Biochemist: What surface does this antibody Fv cover on its target, the halobacterial output domain-containing protein from Natronococcus?

Structural biologist: It lies across one face of a helix and the neighbouring loops, where nonpolar side chains mix with acidic ones. The structures and binding effects are all computed, so experiments could show something different.

Biochemist: Here are the sequences, with each chain numbered sequentially rather than by an antibody scheme.

Target: MSVSPPSDRLTPIDDAAGRTVYYDADRDTYHVWWTDDGPQSASTALVLAVGAVLETDPAELEALSRRVDPDALDALFSHWARHGLESGRVSFQFARCSVTGYASGEFRIELPDSD

Starting Fv: VH: EVKLEESGGGLVQPGGSMKLSCAASGFTFSVEQMDWVRQSPEKGLEWVAEINAPVFGGAIHYAESVKGRFTVSRDDSKSSVYLQMNSLRAEDTGIYYCSGRRLFYWGQGTLVTVSA VL: QVVLTQSPGIMSASPGEKVTITCSASSSVKGMYWFQQKPGTSPKLWIYSTSRLASGVPARFRGSGSGTSYSLTISRMEAEDAATYYCQQNSENPVTFGGGTKLEIK

The predicted pose of the binder on its target:
Amino acid sequence: MSVSPPSDRLTPIDDAAGRTVYYDADRDTYHVWWTDDGPQSASTALVLAVGAVLETDPAELEALSRRVDPDALDALFSHWARHGLESGRVSFQFARCSVTGYASGEFRIELPDSD
Amino acid sequence: EVKLEESGGGLVQPGGSMKLSCAASGFTFSVEQMDWVRQSPEKGLEWVAEINAPVFGGAIHYAESVKGRFTVSRDDSKSSVYLQMNSLRAEDTGIYYCSGRRLFYWGQGTLVTVSA
Amino acid sequence: QVVLTQSPGIMSASPGEKVTITCSASSSVKGMYWFQQKPGTSPKLWIYSTSRLASGVPARFRGSGSGTSYSLTISRMEAEDAATYYCQQNSENPVTFGGGTKLEIK
Repeated sequence: MSVSPPSDRLTPIDDAAGRTVYYDADRDTYHVWWTDDGPQSASTALVLAVGAVLETDPAELEALSRRVDPDALDALFSHWARHGLESGRVSFQFARCSVTGYASGEFRIELPDSD
Repeated sequence: EVKLEESGGGLVQPGGSMKLSCAASGFTFSVEQMDWVRQSPEKGLEWVAEINAPVFGGAIHYAESVKGRFTVSRDDSKSSVYLQMNSLRAEDTGIYYCSGRRLFYWGQGTLVTVSA
Repeated sequence: QVVLTQSPGIMSASPGEKVTITCSASSSVKGMYWFQQKPGTSPKLWIYSTSRLASGVPARFRGSGSGTSYSLTISRMEAEDAATYYCQQNSENPVTFGGGTKLEIK
């Protein structure tokens, strides 16, 4: 259960590529899981999820490369997946969201409070 | 269903110019790198150019054999990628493929013939 | 740049025969991609990340290797497998392809 969302606790939201982003109303957080068993990179999964959260076409988002090197992010997640690591995280701001990536392949996305 | 449709190929004289177009559908174009790859009997498959999505920095790279002569561009509002080819040479002759998602998707190709 | 050398250039195999196509890299790469091409059609992604089959690829295909030595194996040749196979690396710029192996059915 650590990487699978409970079906009755989360609200699914589809992204543009058909990957499901889950909303946790109790925490006001969004979640997407990336796995190394498909052709899509971790950075692409993140961008699509943030686009779905913000209801914004990826072409209109802030460039992820301004916040983190997308190739480095992809390499980190691929490394975690290949070695079966379950602890580890990276956090950064992207498109006004707080993003945390976990070694499990999860991205947790959180809108900041308004000023 | 993924579709990539190239157009704009044909016969051109050495030193001439030509612009190839590729219209994409069936995937999220705005998050994907697009590439041009060409194929000839003499050189086989040869990567030509890449253009990344703007959200990933929009980086553009060219094969050494085409630098300074070819320009790749994209229009995300039309889900299209382009290849402007100038100063064409006989060795540029081949079938030009549009490719998406870092060479996962391929179009049918368009023939470019540079007559010598 | 990384030069990929495929062997053999051309081969024939009878139905049911095991087929192995090799790809040798001039320097170490992190993985290999394989494409199938039939006459009059564009290349199709066949194997990615060394060992992962693309969608719709029969289970009789297998990819393996590391470093400078990679292979594509067909456990039991079928007539529909006759095609040209290309290896490709993207670990180092520029992306490069092998020269191809033409596989024919006997």

Each mutant is compared with the reference, the best design so far. What does heavy-chain Thr28 to Arg do?

Structural biologist: It is predicted to bind much more weakly. Thr28, in CDR-H1, rests against target Leu48, and with arginine the complex has no reliable placement. A long, charged side chain may be a poor partner for that leucine.

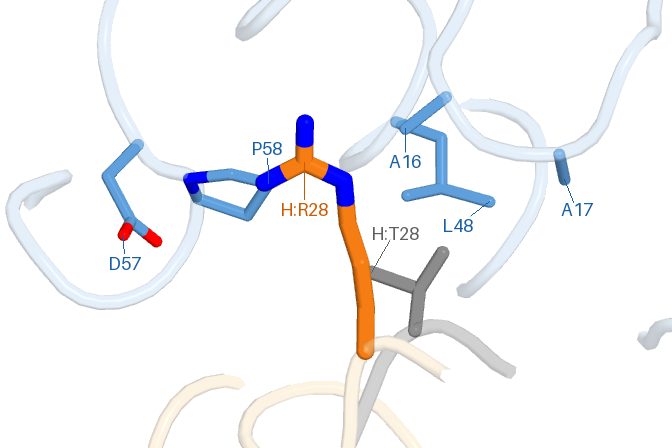
Heavy-chain Thr28 to Arg near target Leu48, Asp57 and Pro58, with the old side chain gray, the new one orange and target residues blue. In every panel, a dashed line is a polar contact in that particular model; the discussion ignores those that don't recur across predictions.

Biochemist: And light-chain Asn93 to Leu?

Structural biologist: That mutant ranks far lower, and its binding position is uncertain. Asn93, in CDR-L3, has no stable contact with the target, so the contacts don't explain the drop.

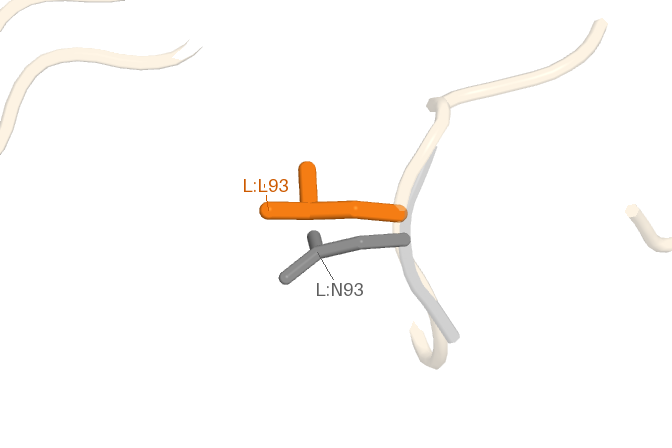
Light-chain Asn93 to Leu, overlaid on the reference pose, with no target residue close enough to draw.

Biochemist: What about heavy-chain Ser30 to Met, Val31 to Pro and Arg101 to Ser together?

Structural biologist: They come out far behind in the prediction. In the reference, Ser30 hydrogen-bonds to target Asp57, Val31 nestles among target Thr44, Leu48 and Pro58, and Arg101 touches target Pro39 and Gln40. The mutant has no dependable docking arrangement, and no single substitution can be blamed.

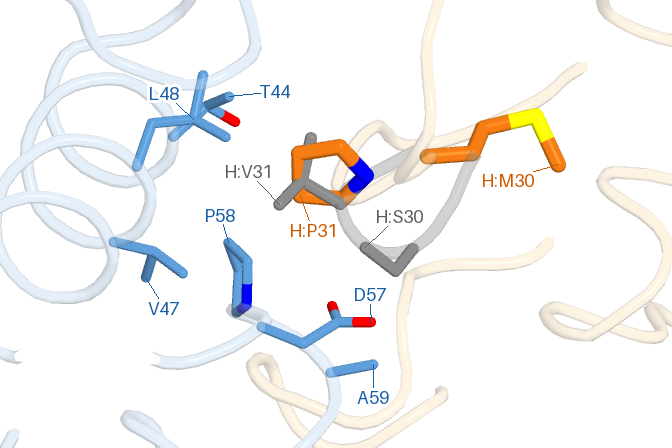
Heavy-chain Ser30 to Met and Val31 to Pro near target Thr44, Leu48, Asp57 and Pro58.

Biochemist: How does light-chain Glu92 to Lys fare?

Structural biologist: Predicted binding is much weaker, with no trustworthy pose. This reverses a charge in CDR-L3, but Glu92 has no consistent target partner, so the cause is unclear.

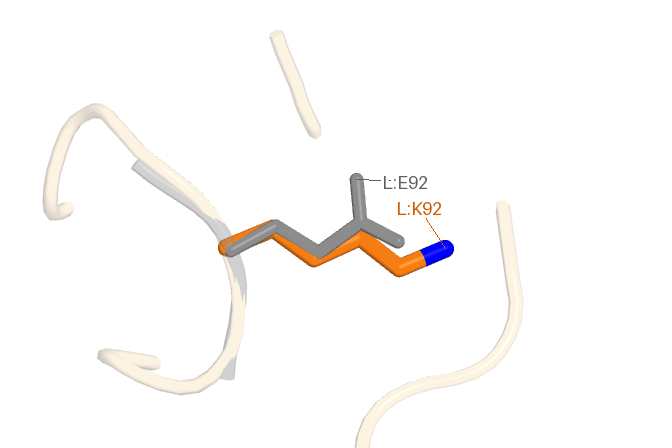
Light-chain Glu92 to Lys, overlaid on the reference pose, with no target residue in range.

Biochemist: And heavy-chain Arg101 to Thr?

Structural biologist: It ranks higher and becomes the reference. In CDR-H3, threonine keeps arginine's contact with target Pro39 and gives up Gln40, while heavy-chain Tyr105 now reaches Pro39 too. Removing the bulky arginine tip may let the loop settle around the proline.

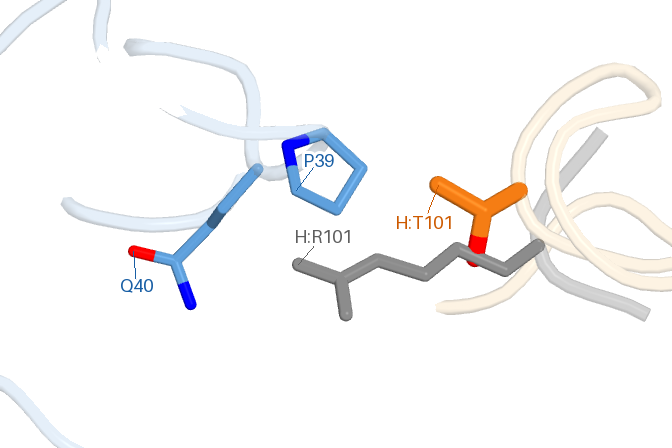
Heavy-chain Arg101 to Thr beside target Pro39 and Gln40.

Biochemist: What happens with heavy-chain Phe56 to Arg?

Structural biologist: The mutant falls far behind in the prediction. This CDR-H2 ring lies against target Ser43, Thr44, Val47, Leu64 and Pro70. Arginine keeps Pro70, hydrogen-bonds to Ser43 and forms salt bridges with target Asp71 and Asp74, but leaves the others, and heavy-chain Ser30 loses its contacts. The ion pairs apparently cannot repay the lost nonpolar packing.

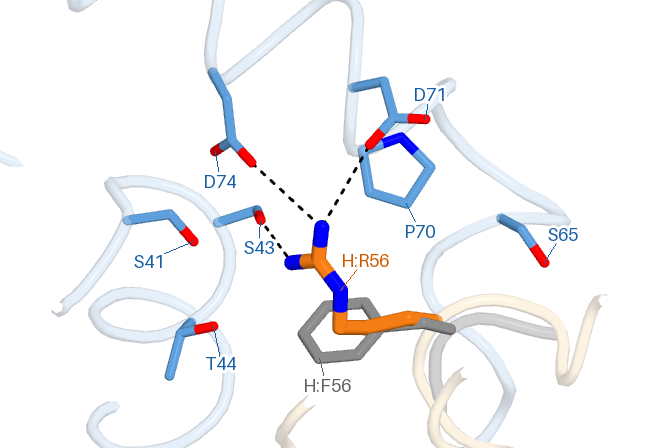
Heavy-chain Phe56 to Arg among target Ser43, Thr44, Pro70, Asp71 and Asp74.

Biochemist: And heavy-chain Thr28 to Val?

Structural biologist: This one is predicted to bind more tightly and is carried forward as the reference. Both side chains touch target Leu48. Valine has threonine's shape with a methyl in place of the hydroxyl, which probably suits a nonpolar neighbour better.

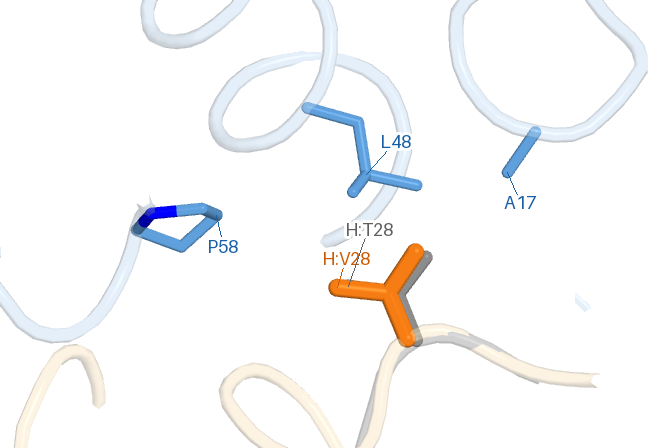
Heavy-chain Thr28 to Val near target Ala17, Leu48 and Pro58.

Biochemist: What does heavy-chain Gly57 to Tyr do?

Structural biologist: It ranks much lower. The glycine backbone, in CDR-H2, hydrogen-bonds to target Ser65. Tyrosine trades that bond for packing against target Ala63, Ser65 and Arg66. Heavy-chain Ser30 and Phe56 and light-chain Tyr48 each lose a contact too, suggesting that the bulk shifts the Fv.

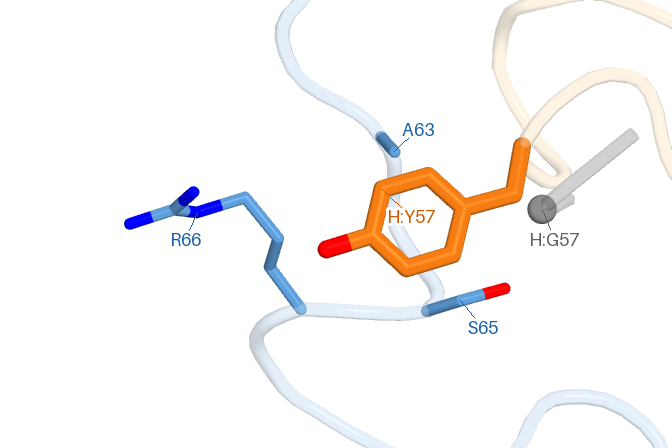
Heavy-chain Gly57 to Tyr beside target Ala63, Ser65 and Arg66.

Biochemist: And heavy-chain Arg102 to Lys?

Structural biologist: The ranking is about the same, so the reference stays. Either cation in CDR-H3 forms a salt bridge with target Asp71. The hydrogen bond from light-chain Tyr48 to the backbone of target Asp37 disappears, at little apparent cost.

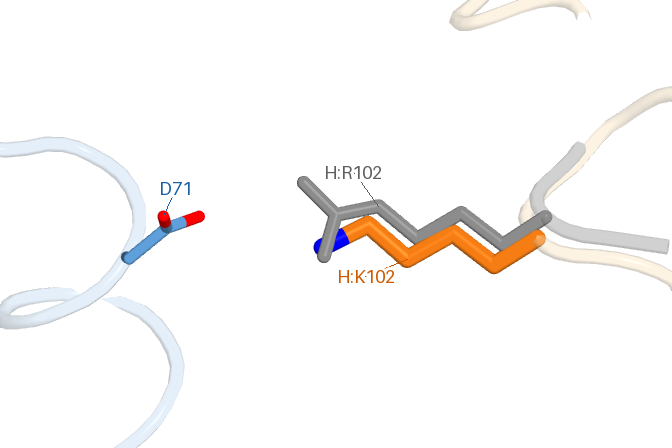
Heavy-chain Arg102 to Lys beside target Asp71.

Biochemist: How about heavy-chain Ser30 to Asp?

Structural biologist: Weaker binding is predicted. Serine hydrogen-bonds to target Asp57 and touches Ala59. Aspartate touches Pro58 and Ala59 but puts a negative charge next to Asp57, where repulsion is likely. Light-chain Tyr48 again loses its hydrogen bond.

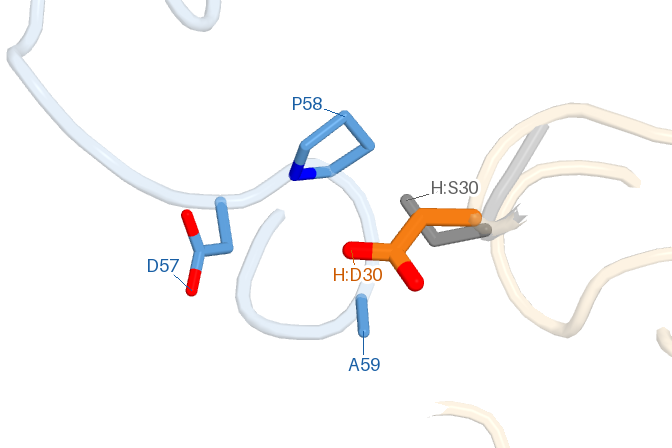
Heavy-chain Ser30 to Asp near target Asp57, Pro58 and Ala59.

Biochemist: And light-chain Arg52 to Ile?

Structural biologist: It comes out about level in the prediction and is not kept. The CDR-L2 arginine lies against target Asp36 and hydrogen-bonds to its backbone. Isoleucine makes no lasting contact, and the light-chain Tyr48 hydrogen bond goes too, so these polar links seem to add little.

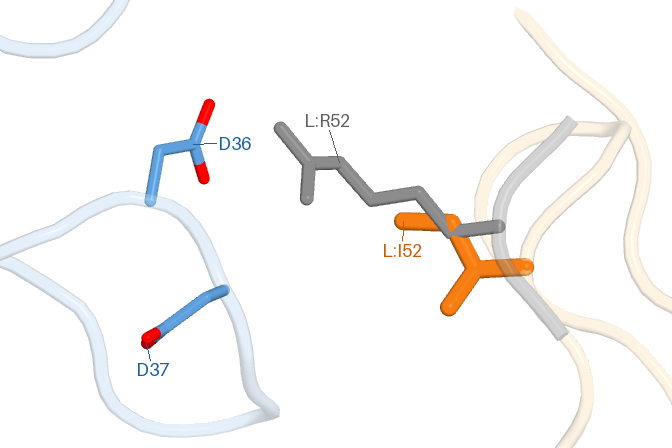
Light-chain Arg52 to Ile near target Asp36 and Asp37.

Biochemist: What about heavy-chain Ser30 to Ala?

Structural biologist: Predicted binding is essentially unchanged, and serine stays. Alanine still touches target Ala59 but cannot hydrogen-bond to Asp57, and the light-chain Tyr48 hydrogen bond is also absent. Being small and uncharged may matter more here than the hydroxyl.

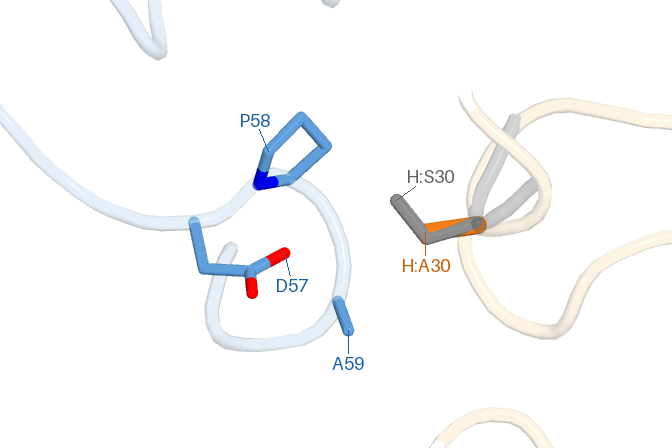
Heavy-chain Ser30 to Ala near target Asp57, Pro58 and Ala59.

Biochemist: And heavy-chain Val55 to Glu?

Structural biologist: That mutant ranks far below the reference. Val55, in CDR-H2, leans on target Val47 and forms a backbone hydrogen bond with Leu64. Glutamate keeps both, adding contact with target Leu61 and a backbone bond to Ser65. Heavy-chain Val28 gains target Ala16 and Ala17, but heavy-chain Ser30 loses its partners and Val31 leaves Pro58. A charge among nonpolar side chains is probably costly, and CDR-H1 seems displaced.

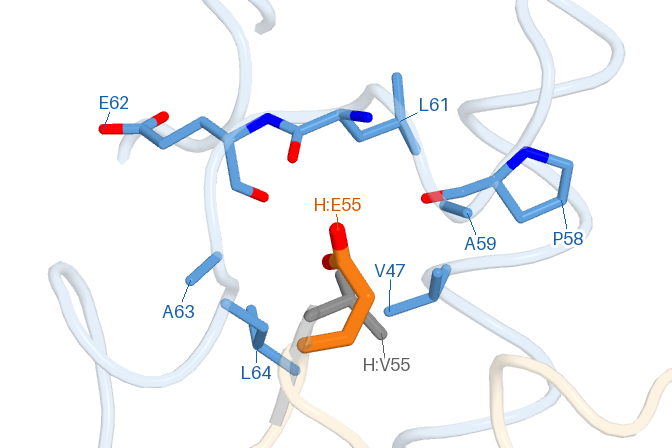
Heavy-chain Val55 to Glu among target Val47, Leu61 and Leu64.

Biochemist: How does heavy-chain Ser30 to Leu compare?

Structural biologist: It is predicted to bind far more weakly. Leucine touches target Pro58 and Ala59 and drops the hydrogen bond to Asp57. Since alanine loses that bond harmlessly, nonpolar bulk beside the aspartate is the likelier problem.

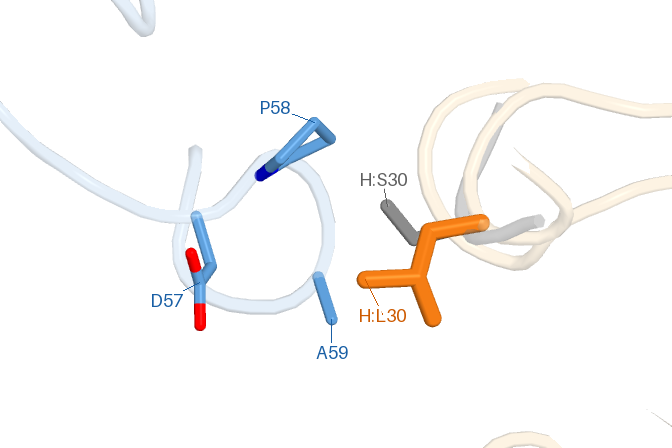
Heavy-chain Ser30 to Leu near target Asp57, Pro58 and Ala59.

Biochemist: What about combining heavy-chain Val31 to Tyr, Phe56 to Gln and Gly57 to His?

Structural biologist: The combination ranks far lower and cannot be placed with confidence. It enlarges the valine beside target Thr44 and Leu48, replaces the ring beside Val47 and Pro70 with an amide, and adds a side chain near Ser65. Any of these could hurt, and their effects cannot be separated.

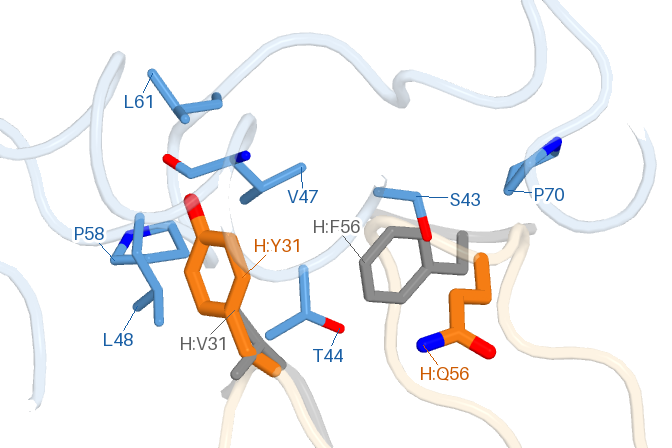
Heavy-chain Val31 to Tyr and Phe56 to Gln, overlaid on the reference pose, near target Thr44, Val47, Leu48 and Pro70.

Biochemist: And heavy-chain Phe104 to Ile?

Structural biologist: It comes out behind in the prediction. Both CDR-H3 side chains touch target Pro39, but with isoleucine, heavy-chain Thr101 loses its contact with that proline. A flat aromatic face probably cradles the proline ring better than a branched chain.

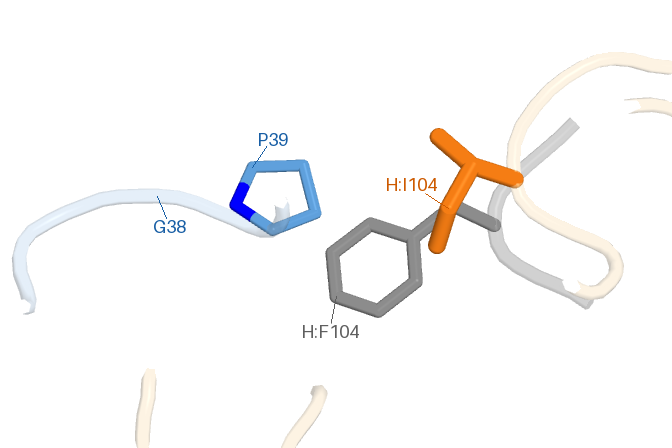
Heavy-chain Phe104 to Ile beside target Gly38 and Pro39.

Biochemist: What does light-chain Tyr48 to Glu do?

Structural biologist: Much weaker binding is predicted. This framework tyrosine rests against target Gly38 and hydrogen-bonds to the Asp37 backbone. Glutamate does neither, and heavy-chain Arg102 loses its salt bridge to target Asp71. Other mutants tolerate losing the hydrogen bond, so the missing ring or the new charge near an acidic loop is more likely responsible.

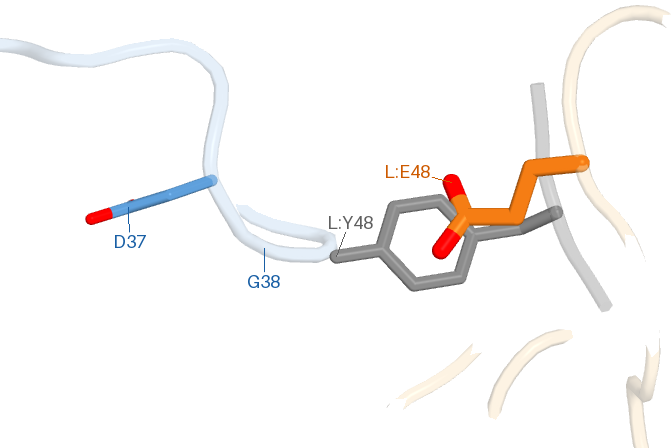
Light-chain Tyr48 to Glu near target Asp37 and Gly38.

Biochemist: And heavy-chain Thr101 to Lys and Arg102 to Lys, together with light-chain Asn93 to Leu?

Structural biologist: This mutant ranks higher and becomes the reference. Lys101 keeps the contact with target Pro39, Lys102 gives up the Asp71 salt bridge, and Leu93, like the asparagine, has no steady partner. Heavy-chain Ser30 gains target Pro58, heavy-chain Asp76 touches target Ala59, and light-chain Tyr48 moves from target Asp37 and Gly38 to Pro39. No single substitution earns the credit. In earlier backgrounds, Lys102 alone is neutral and Leu93 alone ranks far lower, so context seems to matter.

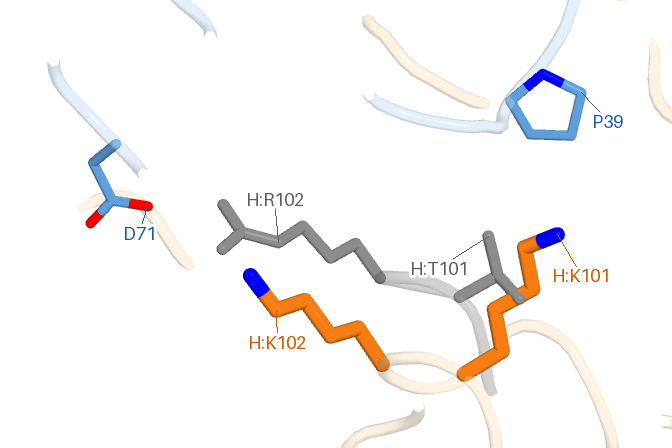
Heavy-chain Thr101 to Lys and Arg102 to Lys with target Pro39 and Asp71.

Biochemist: Which design is best overall?

Structural biologist: That last mutant, which ranks far above the start and has a confidently predicted interface. It carries heavy-chain Thr28 to Val, Arg101 to Lys and Arg102 to Lys, plus light-chain Asn93 to Leu.

Final Fv: VH: EVKLEESGGGLVQPGGSMKLSCAASGFVFSVEQMDWVRQSPEKGLEWVAEINAPVFGGAIHYAESVKGRFTVSRDDSKSSVYLQMNSLRAEDTGIYYCSGKKLFYWGQGTLVTVSA VL: QVVLTQSPGIMSASPGEKVTITCSASSSVKGMYWFQQKPGTSPKLWIYSTSRLASGVPARFRGSGSGTSYSLTISRMEAEDAATYYCQQNSELPVTFGGGTKLEIK

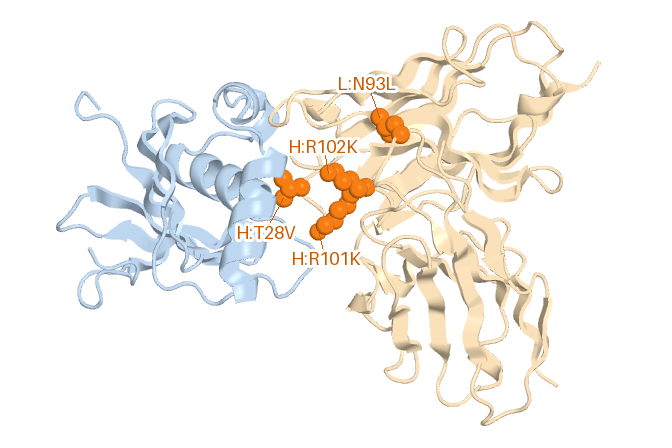
The final complex, with the target pale blue, the binder pale orange and side chains that differ from the start as orange spheres.

Biochemist: So what does this target want from a binder?

Structural biologist: The predictions favor nonpolar cover for its helix face: heavy-chain Val28 and Val31 against target Leu48, and heavy-chain Val55 and Phe56 against target Val47. They also favor keeping heavy-chain Gly57, whose backbone bonds to target Ser65, and a small, uncharged serine or alanine at heavy-chain position 30, beside target Asp57.

Around target Pro39, they favor aromatic rings at heavy-chain Phe104 and light-chain Tyr48. At heavy-chain position 101, threonine beats arginine, and lysine works in the final combination. The polar contacts of heavy-chain Arg102 and light-chain Arg52 look dispensable.

The things to avoid are charges at heavy-chain positions 28, 55 and 56, even when they create salt bridges, bulk at heavy-chain positions 30 and 57, and acidic side chains beside the target's aspartates.